# Side-chain variants of a minibinder against a DNA methyltransferase

The target is methylated-DNA--[protein]-cysteine S-methyltransferase from Lactobacillaceae.

Target sequence: MTQLYYDTVPFEDGLLQLLASSKGIVFIGSPNESVSEANTYIDDPLAVANAIKDTSITEPYIKLLTQYLSGQTTDFDTIRIDNLTVGTQLQRDVWTALRMIPYGMTCDYSTIAQNIGKPTAIRAVASAVAKNPVLIVTPCHRVIRKDGGMGGYRGGLPMKKALLKLEQRD

Starting binder sequence: MERVLARLDELLAKRGYSPERREIVKHAYRALEEESEGPYREFLKARGLNPDSLETSRAVSEALIEVDDILDEVEREVEEEEAQ

A model of the two together, with the target as the first chain:
Amino acid sequence: MTQLYYDTVPFEDGLLQLLASSKGIVFIGSPNESVSEANTYIDDPLAVANAIKDTSITEPYIKLLTQYLSGQTTDFDTIRIDNLTVGTQLQRDVWTALRMIPYGMTCDYSTIAQNIGKPTAIRAVASAVAKNPVLIVTPCHRVIRKDGGMGGYRGGLPMKKALLKLEQRD
Amino acid sequence: MERVLARLDELLAKRGYSPERREIVKHAYRALEEESEGPYREFLKARGLNPDSLETSRAVSEALIEVDDILDEVEREVEEEEAQ
């Protein structure tokens, strides 16, 4: 049984829920949702239900995320992601490809599909992007449509636009 | 694409989705596959929905995720039929 630790990250007028294990970040949620949102992404509902607050575990993540959201840092090289989330191989390949998109850059869905060797699987790629369990750190906000359209975002398009605007500030 | 959308509509109806919800899902799916969201955005605006609002964008994203199993099935069936 993996112990999870919860905390929150301020984002604009609301909060994002964060879950971590001793090995890394497990989940970052949508604005103003409860931690129960994680049940869609973590195939262990008892672990989510039994999460406890321990700032000694979560403070380093909160600090880095707060610095990123204020424009003070551009990378999360020191953060580990704990692969507790249930995911197909295609989903994990997509999330890995997302992490390769540099800060301040964007990529379209068909390019992601090509990068993982499944160029005709655009819908399945978009679904995997939307099911990203760790917002911000796995940067699904950096994926847009070929025509420049925003596409979707689990955290809502206002958050996606805000993150893209933040990353264009230099 | 039209065959995919017709099969999608049929399966969504069997799951109990309203005609309105099915139209939203079909337009969102087409926008994904074509990577072109102009028609999708106009469809939403015509129904009084703001495609850029938190509420609308989240609801559509959740609706697509909720029916991922149906979408997988439809795409697989159409691919098998076209391979015949």
């Amino acid at each position: 049984m993996t112990q999870l630790y919860y905390d929150t990250v301020p984002f604009e007028d609301g909060l994002l829920q964060l879950l971590a294990s001793s090995k890394g970040i497990v989940f970052i949620g949508s604005p103003n949702e409860s931690v129960s949102e994680a049940n869609t992404y973590i195939d262990d509902p008892l672990a989510v239900a039994n999460a406890i607050k321990d700032t000694s575990i979560t403070e380093p993540y909160i600090k880095l995320l707060t610095q990123y959201l204020s424009g003070q840092t551009t990378d999360f090289d020191t953060i580990r992601i704990d692969n507790l989330t249930v995911g197909t191989q295609l989903q994990r390949d997509v999330w890995t490809a997302l992490r390769m998109i540099p800060y301040g850059m964007t990529c379209d869905y068909s390019t992601i599909a090509q990068n993982i060797g499944k160029p005709t699987a655009i819908r399945a790629v978009a679904s995997a992007v939307a099911k990203n369990p760790v917002l911000i750190v796995t940067p699904c906000h950096r994926v847009i449509r070929k025509d420049g359209g925003m596409g979707g975002y689990r955290g809502g398009l206002p958050m996606k636009k805000a993150l893209l605007k933040l990353e264009q500030r230099d | 694409m039209e065959r995919v959308l017709a099969r999608l509509d049929e399966l969504l109806a069997k799951r109990g989705y309203s005609p309105e919800r099915r139209e939203i899902v079909k337009h969102a799916y087409r926008a994904l596959e074509e990577e072109s969201e102009g028609p999708y955005r106009e469809f939403l605006k015509a129904r009084g929905l703001n495609p850029d609002s938190l509420e609308t964008s989240r609801a559509v994203s959740e609706a697509l995720i909720e029916v991922d199993d149906i979408l997988d099935e439809v795409e697989r069936e159409v691919e098998e039929e076209e391979a015949q």

All structures and effects described here are computed predictions, unconfirmed by experiment.

## The binder's loops and their neighboring helices

The first step is Glu37Asp/Asp52Glu/Ser61Met, and the modeled complex suggests that it leaves binding about unchanged. Binder Asp37 keeps the salt bridge to target Arg145 and the hydrogen bonds to the backbone of Met150 and Gly151. It loses a bond to target Asp147, while binder Ser36 gains one. Binder Glu52 still pairs with target Lys161, and Met61 reaches target Ala130 and Gly152 to Arg154, where serine only grazed Ala130. Gains and losses may cancel, and the starting design remains the running best.

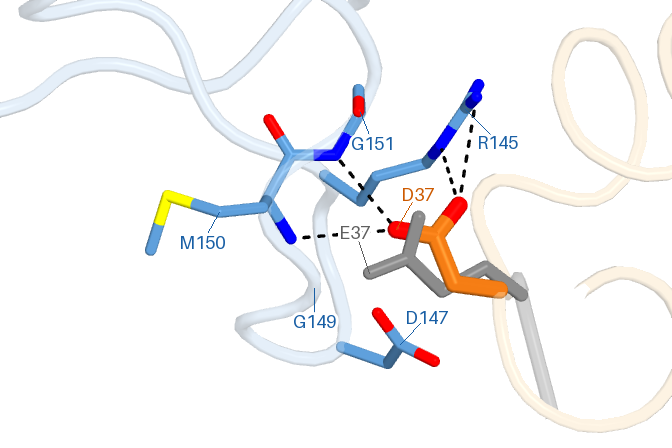
Glu37Asp is shown with the old side chain in gray, the new one in orange, and target Arg145, Asp147 and Gly149 to Gly151 in blue. These views use one predicted model apiece and draw its polar contacts as dashes; the text counts only contacts that most of the models share.

The predicted outcome of Ser36Lys/Leu54Met/Arg58Ser is a large loss of binding. In the running best, binder Leu54 rests on target Pro158, binder Arg58 pairs with target Glu33, and binder Ser36 brushes target Arg145 and Asp147. The variant cannot be placed reliably. Removing a salt bridge and putting lysine near an arginine could both contribute, but the swaps cannot be separated.

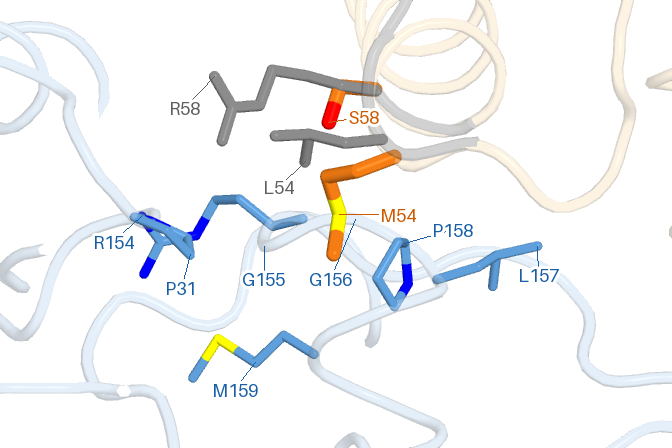
Leu54Met and Arg58Ser are laid onto the earlier pose, beside target Pro31 and Arg154 to Met159.

Glu35Lys is annotated as strongly reducing predicted affinity. Binder Glu35, in a loop, hydrogen-bonds to target Ser110 and to the backbone of Tyr109, Ser110 and Lys146. Lysine might seem a better neighbor for target Asp108, yet it yields no dependable complex. The ability to accept hydrogen bonds probably matters more here than relief of charge repulsion.

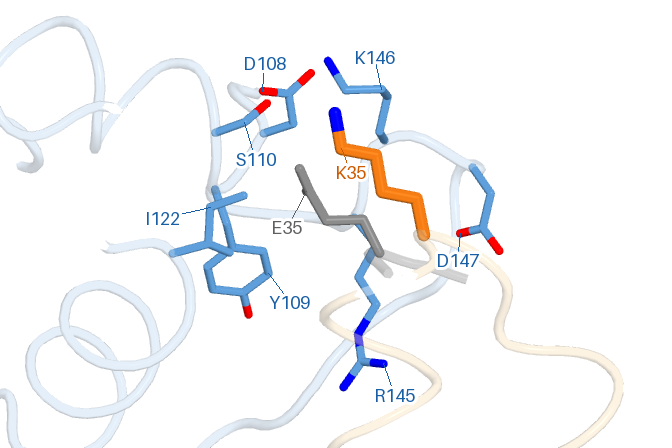
Glu35Lys is laid onto the earlier pose, near target Asp108, Tyr109, Ser110 and Lys146.

For Ser57Asp, computed affinity is down. Binder Ser57, in helix 4, sits against target Leu157 and hydrogen-bonds to its backbone. The variant's placement is uncertain, but a larger, charged side chain with no hydroxyl plausibly fits this close approach poorly.

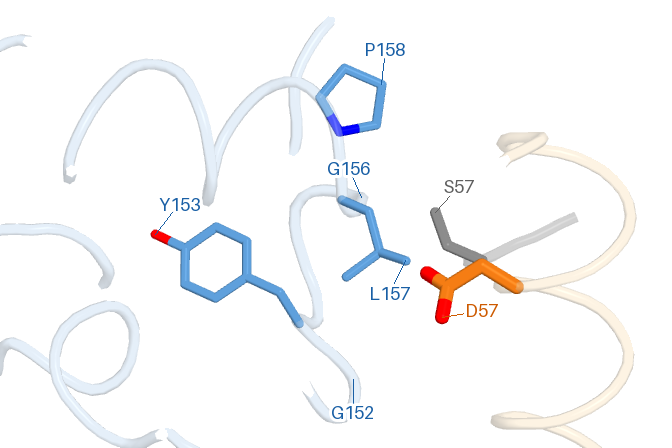
Ser57Asp is shown with target Tyr153, Gly156, Leu157 and Pro158.

When binding is evaluated for Glu33Trp/Glu35Tyr/Ile65Glu, the step is predicted to hurt it badly. Binder Glu33 in helix 2 had hydrogen-bonded to the backbone of target Arg123, and binder Ile65 had lain against target Ala130 and Lys131. No trustworthy arrangement emerges. The loss of the Glu35 carboxylate is again a suspect, although either accompanying swap may add to the damage.

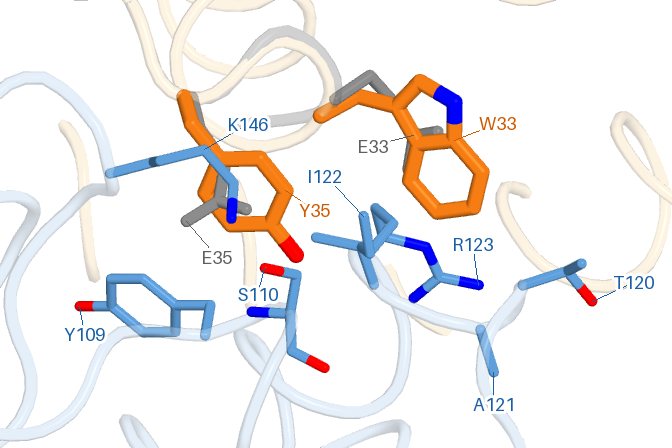
Glu35Tyr and Glu33Trp are laid onto the earlier pose, near target Tyr109, Ser110, Arg123 and Lys146.

## Around target Lys161 and Glu33

With Asp52Pro, predicted affinity is greatly diminished versus the running best. Binder Asp52 forms a salt bridge from its loop to target Lys161, whereas the variant has no well-defined binding position. Proline removes the charge and restricts the backbone, and either could be responsible.

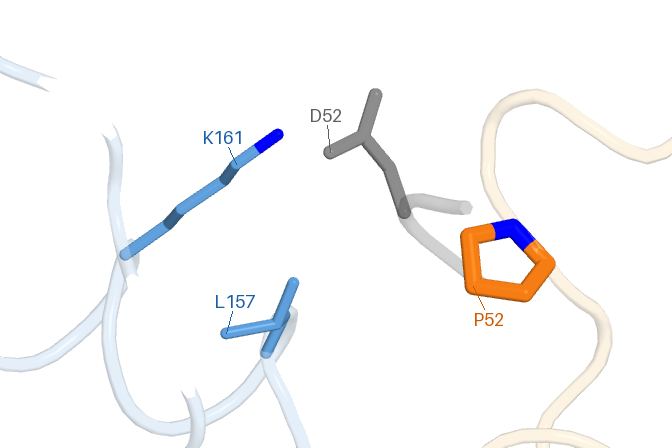
Asp52Pro is laid onto the earlier pose, beside target Leu157 and Lys161.

Modeling suggests that Arg58Pro loosens binding. Binder Arg58 lies against target Glu33 and pairs with its charge, and the variant's contacts are unresolved. Proline cannot make that salt bridge and may also disturb helix 4.

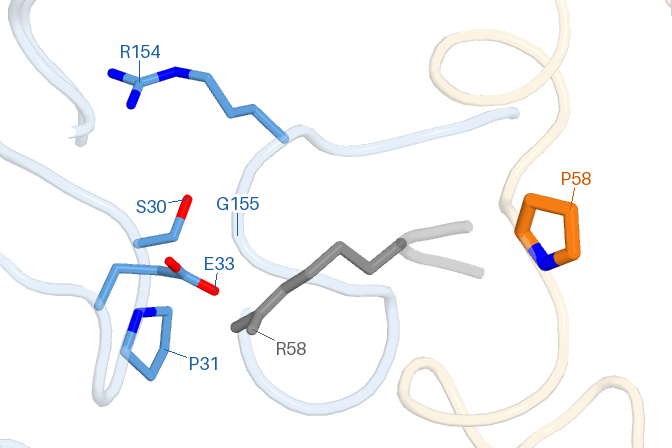
Arg58Pro is laid onto the earlier pose, near target Ser30, Glu33, Arg154 and Gly155.

The computed outcome of Asp52Glu alone is a loss of binding. The charge that pairs with target Lys161 is preserved, yet the binder no longer docks convincingly. The same swap kept its salt bridge in the first step, so the longer side chain may carry a cost that its companions there offset. The contacts do not show how.

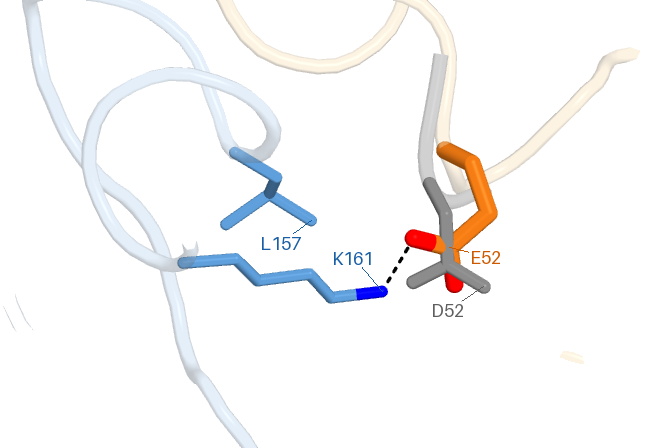
Asp52Glu is shown with target Leu157 and Lys161.

## Facing the target helix from Arg123 to Lys131

Asp68Asn is classed as sharply reducing modeled affinity. Binder Asp68, in helix 4, bridges target Arg123 and Lys131 and hydrogen-bonds to Ser127 between them. Asparagine has nearly the same size and can still hydrogen-bond, but gives no reliable complex, which points to the negative charge as the important feature.

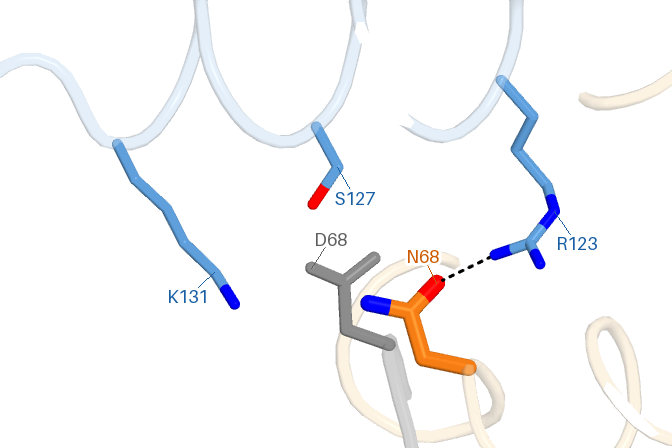
Asp68Asn is shown with target Arg123, Ser127 and Lys131.

For Ser18Thr/Pro51Glu/Asp68Ala, expected affinity is far down. Of the binder's two loop residues, Ser18 has no consistent target contact and Pro51 only skims target Leu157. The variant's position is uncertain. Loss of the Asp68 charge would agree with the preceding step, though it is not isolated here.

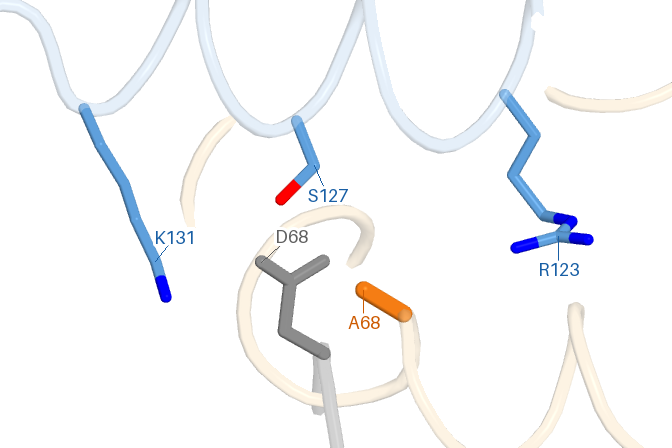
Asp68Ala is shown with target Arg123, Ser127 and Lys131.

Evaluated next, Ile65Pro is predicted to help binding. Where isoleucine met target Ala130 and Lys131, binder Pro65 meets Ser127 and Lys131. Binder Leu32 gains contact with target Ile122 and Arg123, and binder Arg58 with target Gly155, while binder Glu35 loses its bond to target Tyr109. Proline usually strains a helix, but these scattered changes suggest that it lets the binder settle differently. This variant becomes the running best.

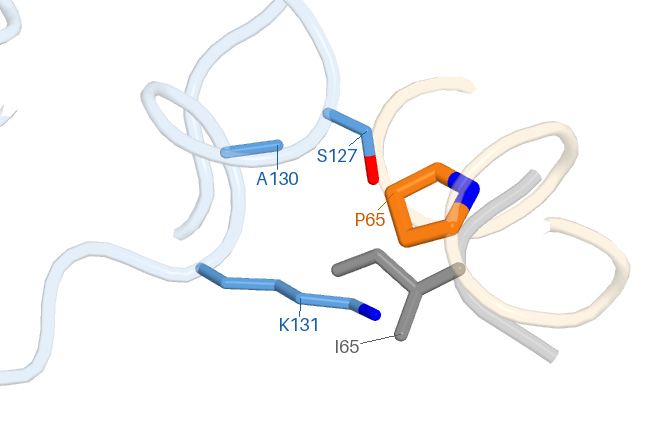
Ile65Pro is shown with target Ser127, Ala130 and Lys131.

## Around target Pro158 and Asp147

With Leu54Val, predicted affinity improves over the running best. In the Pro65 background, binder Leu54 only grazes target Gly155, Gly156 and Pro158, whereas valine nestles against Pro158. Binder Ser57 gains a backbone-to-backbone hydrogen bond with target Tyr153 and binder Val60 reaches target Gly152, though binder Arg58 leaves target Gly156. The shorter side chain may allow helix 4 a closer approach, and the swap is carried forward.

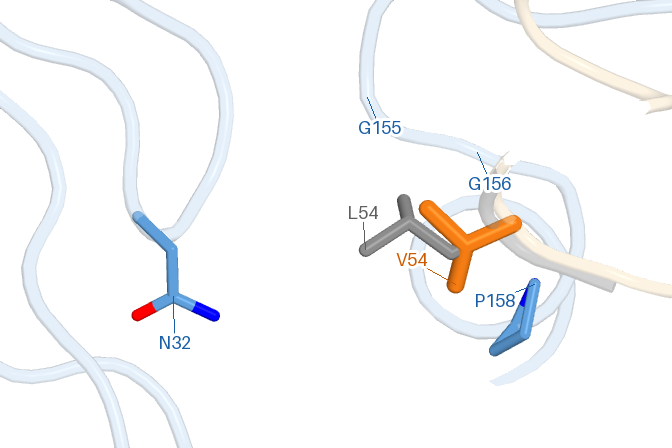
Leu54Val is shown with target Asn32, Gly155, Gly156 and Pro158.

Modeling suggests that Glu35Tyr/Ser36His/Asp68Asn greatly loosens binding. In the running best, binder Glu35 hydrogen-bonds to target Ser110, Lys146 and Asp147, binder Ser36 also bonds to Asp147, and binder Asp68 retains both salt bridges. The variant cannot be positioned with confidence. It removes two carboxylates whose individual replacement was costly, so the effect of His36 remains unknown.

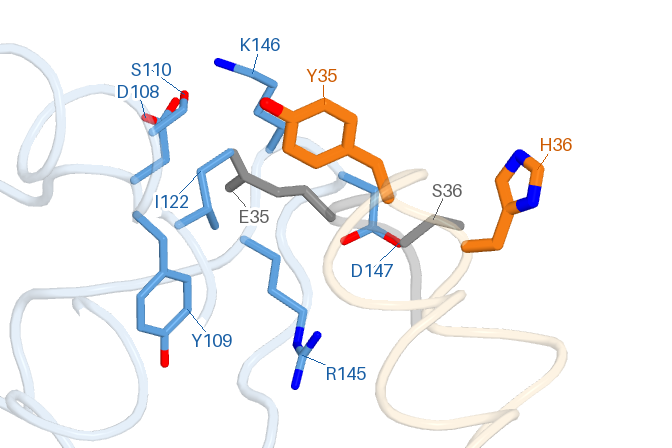
Glu35Tyr and Ser36His are laid onto the earlier pose, near target Ser110, Arg145, Lys146 and Asp147.

## Helix 4 against target Gly152 and Arg123

The predicted outcome of Val60Phe/Leu64Ile/Leu71Ala is a gain in binding. Binder Phe60 covers target Gly151 as well as Gly152, plausibly because glycines leave their backbone open to a flat ring. Binder Ile64 rests on target Ala126, where leucine merely brushed Arg123, and binder Ala71 keeps its predecessor's contact with Arg123.

Elsewhere, binder Glu33 gains a salt bridge to target Arg123, and binder Glu37 and Pro65 gain packing against target Gly151 and Ala130, respectively. Binder Tyr29, Ala31 and Leu32 lose their respective contacts with target Arg123, Arg145 and Tyr109. No single swap can be credited, and all three enter the running best.

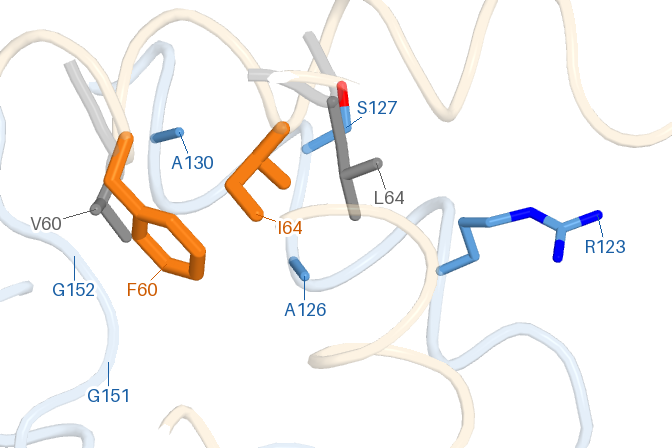
Val60Phe and Leu64Ile are shown with target Arg123, Ala126, Gly151 and Gly152.

Glu75Asp is annotated as strongly reducing computed affinity. Binder Asp75 keeps the salt bridge that glutamate made to target Arg123, while binder Phe60 loses contact with target Gly151. A shorter reach might shift helix 4, but the contacts do not account for so large a loss. The running best is unchanged.

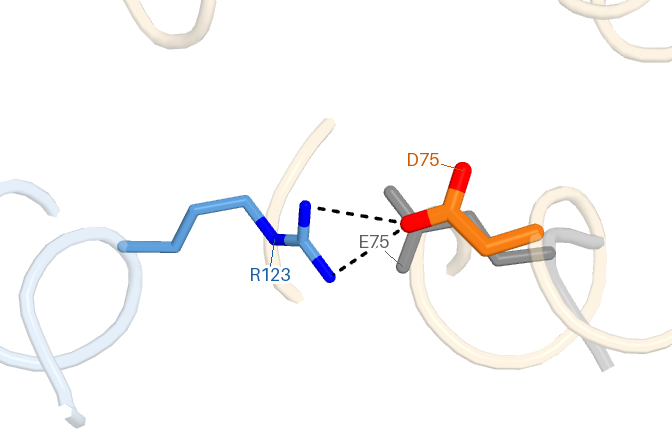
Glu75Asp is shown with target Arg123.

## The interface as a whole

The best design overall carries Leu54Val/Val60Phe/Leu64Ile/Ile65Pro/Leu71Ala. Its interface is modeled with confidence, and it is predicted to bind far better than the start.

Final binder sequence: MERVLARLDELLAKRGYSPERREIVKHAYRALEEESEGPYREFLKARGLNPDSVETSRAFSEAIPEVDDIADEVEREVEEEEAQ

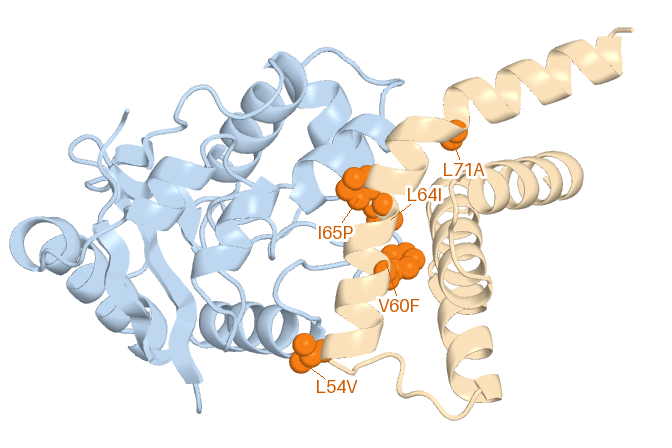
The whole final complex is shown with the target in pale blue, the binder in pale orange, and side chains that differ from the start as orange spheres.

The predictions favor an acidic binder surface around target Arg123. Binder Glu33, Asp72 and Glu75 form salt bridges to it, while Asp68 ends up lying against it and hydrogen-bonding to target Ser127. Further pairs join binder Glu37 to target Arg145, binder Asp52 to target Lys161, and binder Arg58 to target Glu33 and Glu37. Glutamate is also favored at binder position 35, although it is not among the final design's main contacts.

For packing, the predictions favor compact binder side chains: Val54 at target Pro158, the hydrogen-bonding Ser57 at target Leu157, and Pro65 at target Ala130 and Lys131. Aromatic Phe60, branched Ile64 and small Ala71 are favored as a set. On the binder, they disfavor reversing the charge at 35, neutralizing 68, placing aspartate at 57, and introducing proline at 52 or 58. Even exchanging one acid for the other is unfavorable as a lone swap at 52 or 75, where length appears to matter as well as charge.